Biochemist: Which surface does this binder cover? The target is a TolB N-terminal domain-containing protein from Nitrospirota, and its partner is a 63-residue minibinder.

Target sequence: MSWFRLRVWGIVIWVTLSLFVPVWADDDTVVFAVVSDVPKDRSRVSAKALLDGAVSDLKLLPGETILGNPVWRTLEVCHALKLEGMKIEDGFKVSAARVLDASMLPMALQGYAGDCLIKKAVEIAPLAD

Starting binder: SEAAAARRRYKRRILRGAERLFDELQERLAEYRAAGDSEEAIEQLEAMIKSVRYATRRVEAMP

Structural biologist: The binder's two helices cover a largely hydrophobic helix face near the end of the target sequence, including L117, I118 and V122, and neighbouring target stretches around H79 and A102. Every structure here, like every verdict on binding, comes from prediction rather than measurement.

Biochemist: Call the best design so far the template. The first trial combines S38L, in the binder's loop, with E40M in helix 2. Both original residues graze target P70, and E40 also grazes V71. Would the variant lose grip?

Structural biologist: No, its predicted grip stays about the same, so the template stands. M40 rests against target P70 and V71, while L38 has no lasting contact.

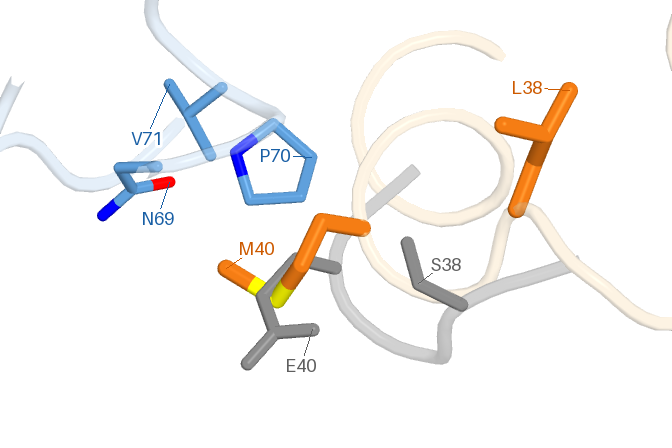
Edits E40M and S38L near target N69, P70 and V71, with old side chains gray, new ones orange and target residues blue. Only one of the repeated predictions is pictured each time, with dashes for its possible hydrogen bonds; the text follows the consensus of the predictions, so the two can differ.

Biochemist: In helix 2, A47 lies against target V99 and L100, and V59 against target I118. Do A47T and V59W together make the binder stickier?

Structural biologist: No, it is predicted to be less sticky, with no reliable bound arrangement. Either larger side chain might crowd the interface.

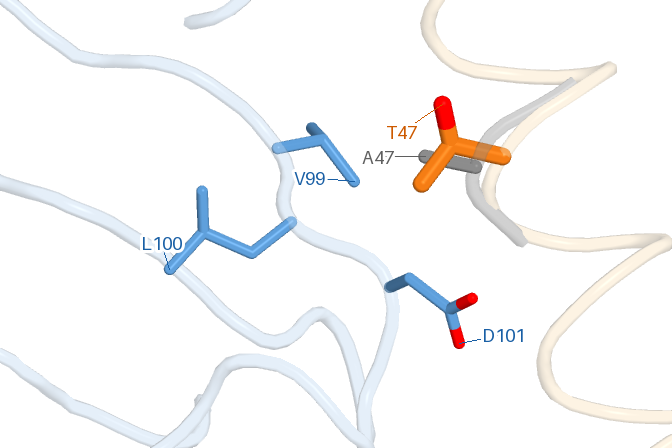
A47T beside target V99, L100 and D101.

Biochemist: L21, in helix 1, touches target K120. Is complex formation favoured or disfavoured by L21Y?

Structural biologist: Favoured, in the prediction, and this becomes the template. Y21 keeps that contact, hydrogen-bonds to target K120 and reaches target I124. Tyrosine probably suits this mixed patch by offering both a ring and a hydroxyl. Elsewhere, binder S51 gains a hydrogen bond, while binder Q44 and M48 lose some contacts.

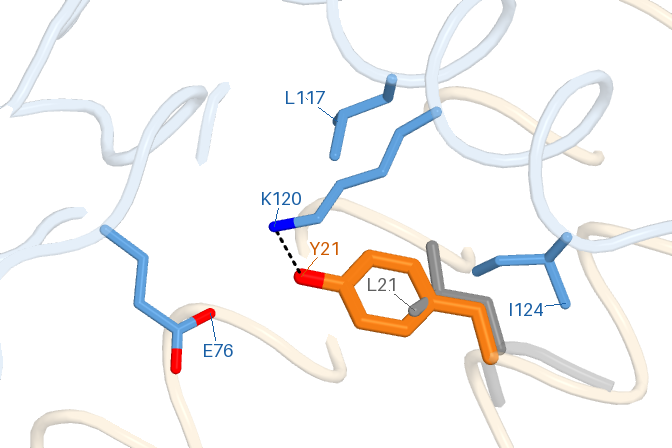
L21Y among target E76, L117, K120 and I124.

Biochemist: S51, in helix 2, now hydrogen-bonds to the backbone of target L100 and A102. Would S51T loosen the grip?

Structural biologist: Yes, the predicted grip loosens greatly, and the binder's placement becomes uncertain. Threonine keeps a hydroxyl, so its extra methyl probably lacks room this close to the target backbone.

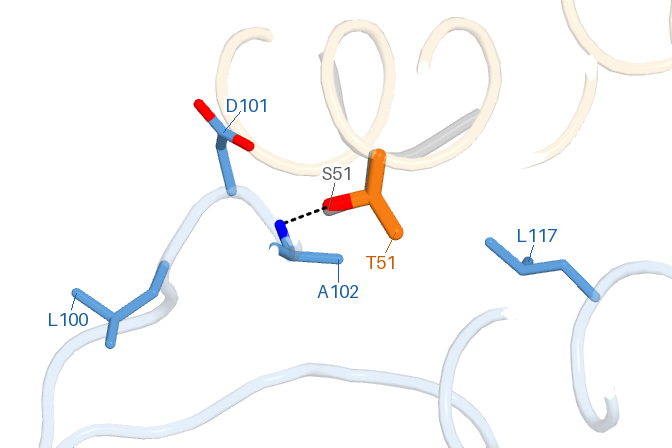
S51T beside target L100, D101, A102 and L117.

Biochemist: R28, in helix 1, forms a salt bridge with target E76, and A47 meets target V99 and L100. Is the binder stickier with R28Y and A47M?

Structural biologist: No, far less sticky by prediction, with no dependable model of the complex. Losing the charge pair, overfilling alanine's space, or both could be responsible.

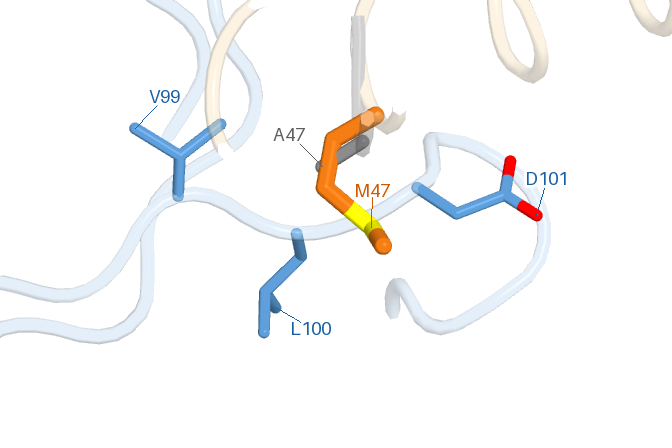
A47M beside target V99, L100 and D101.

Biochemist: S51Y replaces the serine bonded to target L100 and A102. Does it favour complex formation?

Structural biologist: Formation is predicted to be strongly disfavoured. No trustworthy contacts emerge, but an aromatic ring is probably too large for the site.

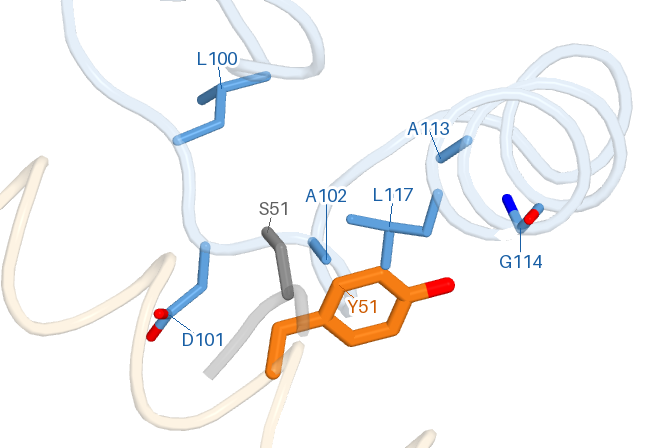
S51Y with target L100, A102, A113 and L117.

Biochemist: Would S51R, replacing that same backbone-bonded serine, cost grip?

Structural biologist: Yes, the computed grip is far looser, and the docking is unresolved. Arginine can donate hydrogen bonds and target D101 is nearby, but its bulk likely outweighs any attraction.

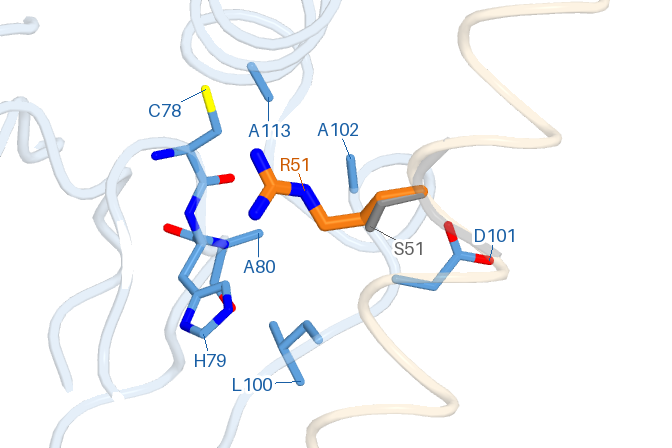
S51R, laid onto the template's pose, near target C78, H79, L100 and D101.

Biochemist: R16, in helix 1, hydrogen-bonds to the backbone of target P126. Y54, in helix 2, lies over target A102 and S103 and hydrogen-bonds to Q110. Do R16Q and Y54D add stickiness?

Structural biologist: No, predicted stickiness falls sharply, and no convincing complex remains. Trading a ring for a negative charge near target D101 is a plausible cause, though this trial cannot separate the edits.

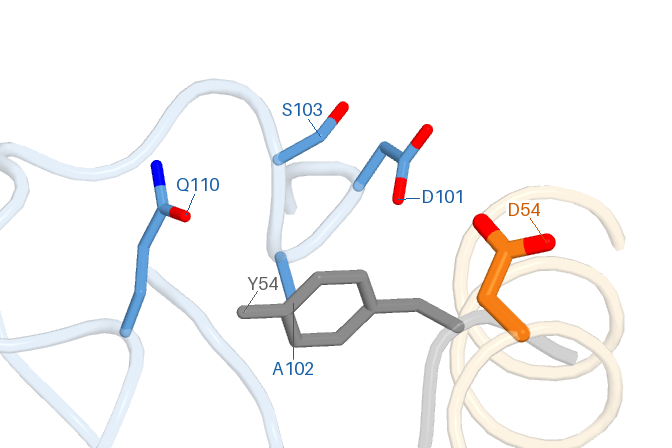
Y54D near target D101, A102, S103 and Q110.

Biochemist: Y54W puts a different ring beside target A102, S103 and Q110. Is formation favoured or disfavoured?

Structural biologist: Favoured, as modelled, and W54 joins the template. The hydrogen bond goes, but tryptophan touches all those residues plus target A113 and G114. Its broad ring probably fits the shallow surface that such small residues leave.

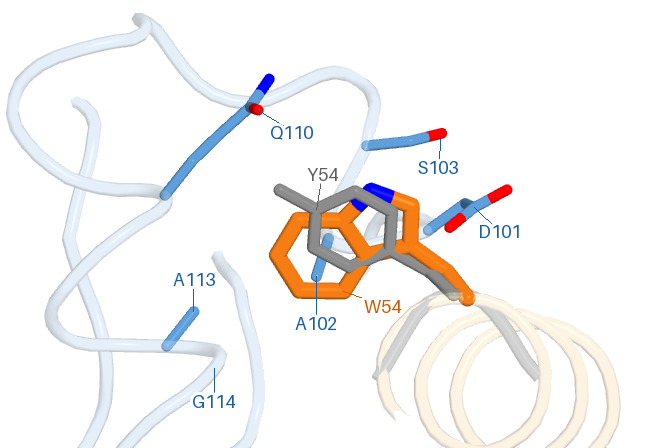
Y54W with target A102, S103, Q110, A113 and G114.

Biochemist: In this template, S51 bonds to the backbone of target A102. Would S51D lose grip?

Structural biologist: Yes, the predicted grip loosens. D51 keeps that bond but sits against target D101. Repulsion between the like charges is the likely cost, even though binder K50 gains a salt bridge to that target aspartate.

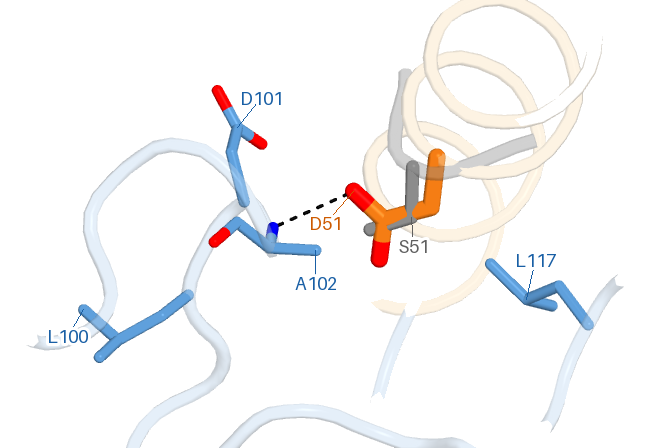
S51D beside target L100, D101, A102 and L117.

Biochemist: A18, in helix 1, only brushes target A121, while K50, in helix 2, leans on target D101. Do A18L and K50G make the binder stickier?

Structural biologist: Yes, stickier in the prediction, and both enter the template. L18 nestles against target L117 and A121, G50 hardly reaches target D101, and binder Y21 gains a hydrogen bond to target E76. Leucine plausibly fills a hydrophobic gap, but neither edit is assessed alone.

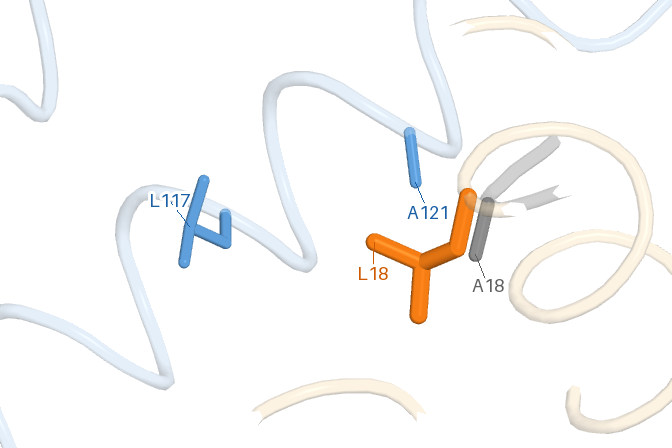
A18L beside target L117 and A121.

Biochemist: R16 now skims target A125, P126 and A128. Q44, in helix 2, hydrogen-bonds to target T74 and touches H79 and V99. How do R16F and Q44M affect complex formation?

Structural biologist: Predicted formation is essentially unaffected, so the template stays. F16 meets target A125, and M44 lies against target T74, H79 and V99. Added nonpolar contact may offset the lost hydrogen bonds.

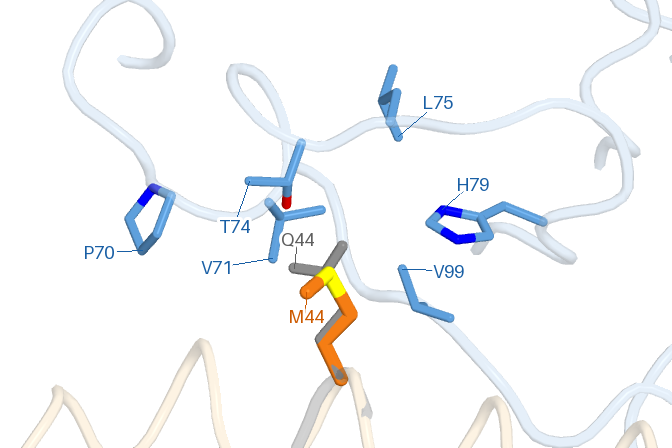
Q44M among target V71, T74, H79 and V99.

Biochemist: V52, in helix 2, makes only glancing contact with target L117. Would V52G loosen the grip?

Structural biologist: Yes, the modelled grip loosens. G52 has no persistent target contact, and binder Y21 loses its hydrogen bonds to target E76 and K120. Glycine may destabilise the helix or remove support between the binder's helices.

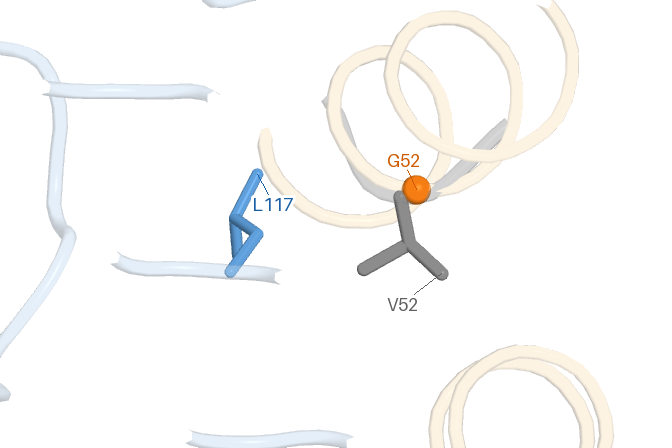
V52G near target L117.

Biochemist: Does R16M, replacing the arginine that skims target A125, P126 and A128, add stickiness?

Structural biologist: No, it is predicted to be about equally sticky and is not kept. M16 settles against target P126, apparently for little benefit.

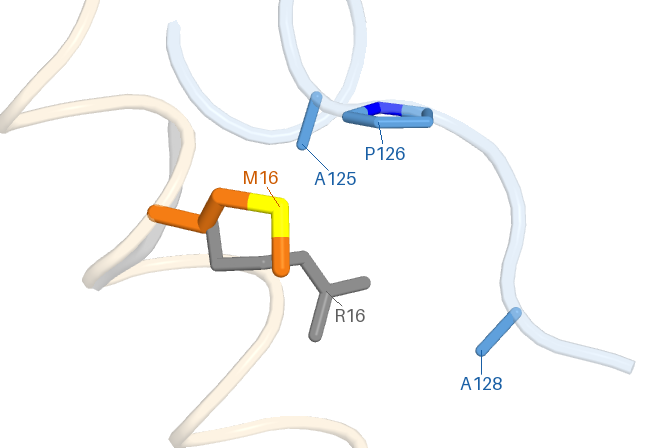
R16M near target A125, P126 and A128.

Biochemist: R58, in helix 2, lightly brushes target Q110, G111 and G114. Does R58K favour or disfavour formation?

Structural biologist: Neither, by prediction, and the template is unchanged. K58 keeps the charge without holding any target contact, suggesting that arginine's light touches contribute little.

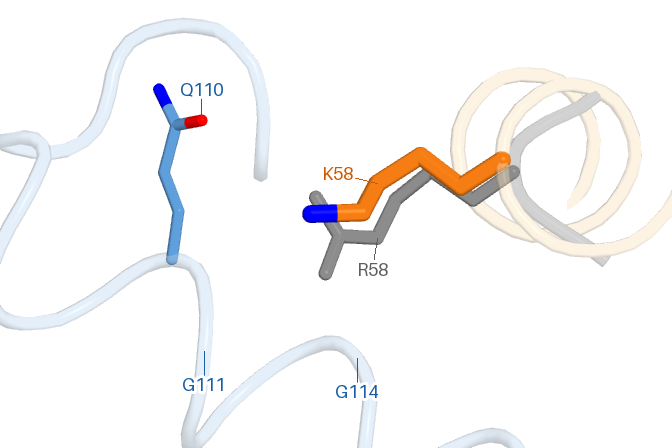
R58K near target Q110, G111 and G114.

Biochemist: Y32, in helix 1, has no consistent partner on the target. Would Y32R lose grip?

Structural biologist: No, the expected grip is much the same, and Y32 stays. R32 just reaches target T74, so this position seems peripheral.

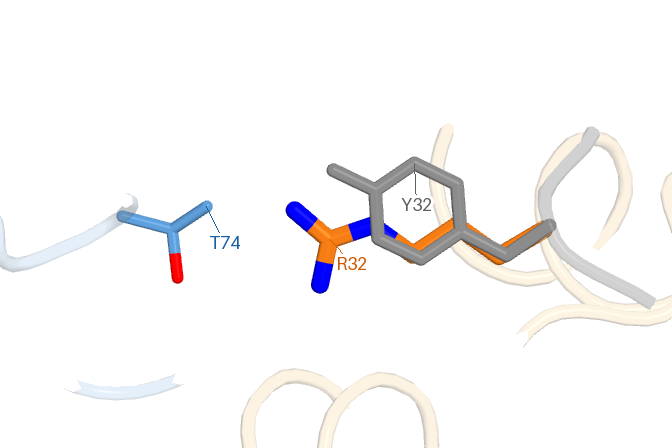
Y32R near target T74.

Biochemist: W54 covers target A102, S103, Q110, A113 and G114. Does W54V make the binder stickier?

Structural biologist: No, less sticky, as computed. V54 gives up that patch and merely grazes target D101. Valine is hydrophobic too, so the missing property is probably reach.

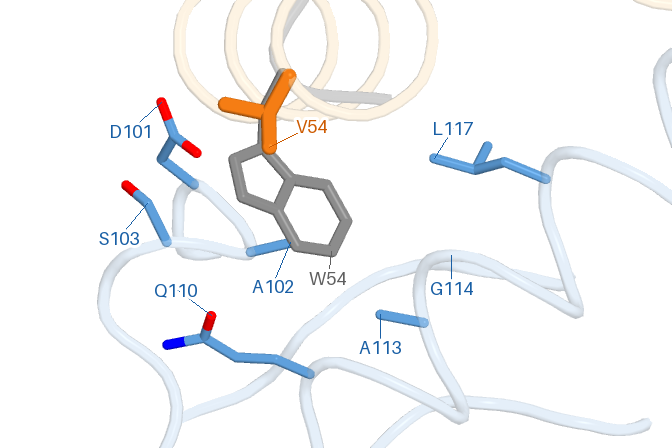
W54V with target D101, A102, S103, Q110, A113 and G114.

Biochemist: The template's S51 bonds to the backbone of target L100 and A102. Is formation favoured or disfavoured by S51G?

Structural biologist: Disfavoured, in the prediction. G51 loses those bonds and makes only faint contact with target D101, A102 and L117. Being small is apparently insufficient, and the hydroxyl probably matters too.

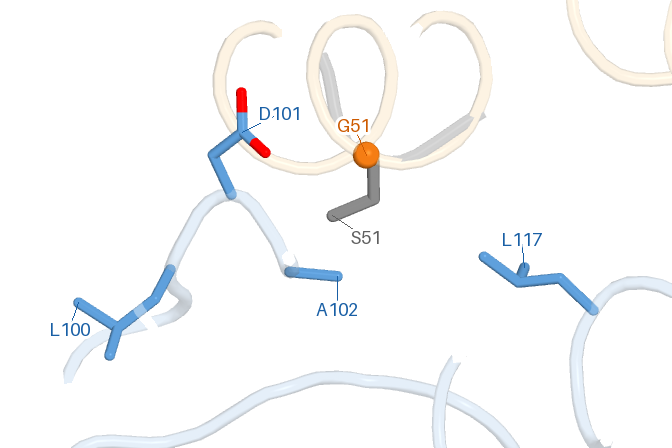
S51G beside target L100, D101, A102 and L117.

Biochemist: Which design ranks highest overall?

Structural biologist: The template carrying A18L, L21Y, K50G and Y54W. Its interface is confidently modelled, and its predicted binding is far better than the starting design's.

Final binder: SEAAAARRRYKRRILRGLERYFDELQERLAEYRAAGDSEEAIEQLEAMIGSVRWATRRVEAMP

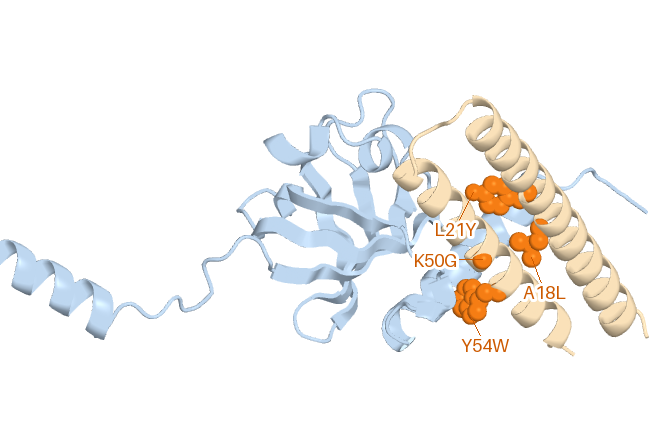
The whole final complex, with the target pale blue, the binder pale orange and side chains that differ from the start as orange spheres.

Biochemist: What does this target want from a binder?

Structural biologist: The predictions favour a small hydrogen-bonding side chain at binder position 51, where serine beats every replacement tried. They favour a broad aromatic at 54, ideally tryptophan, and tyrosine at 21 against target K120 and I124. Leucine at 18 and glycine at 50 are supported only as a pair.

Around these, binder Y10, I14, M48, A55 and V59 cover the target's hydrophobic helix, binder A47 meets target V99 and L100, and binder R28 pairs with target E76, although no trial isolates their contributions. Binder positions 16, 32, 38, 40, 44 and 58 each tolerate a substitution without predicted gain.

The predictions argue against bulk, branching or charge at 51, glycine at 51 or 52, and a short side chain at 54. Enlarging 47 or 59 and removing the arginine at 28 also look risky, though that evidence comes only from paired edits.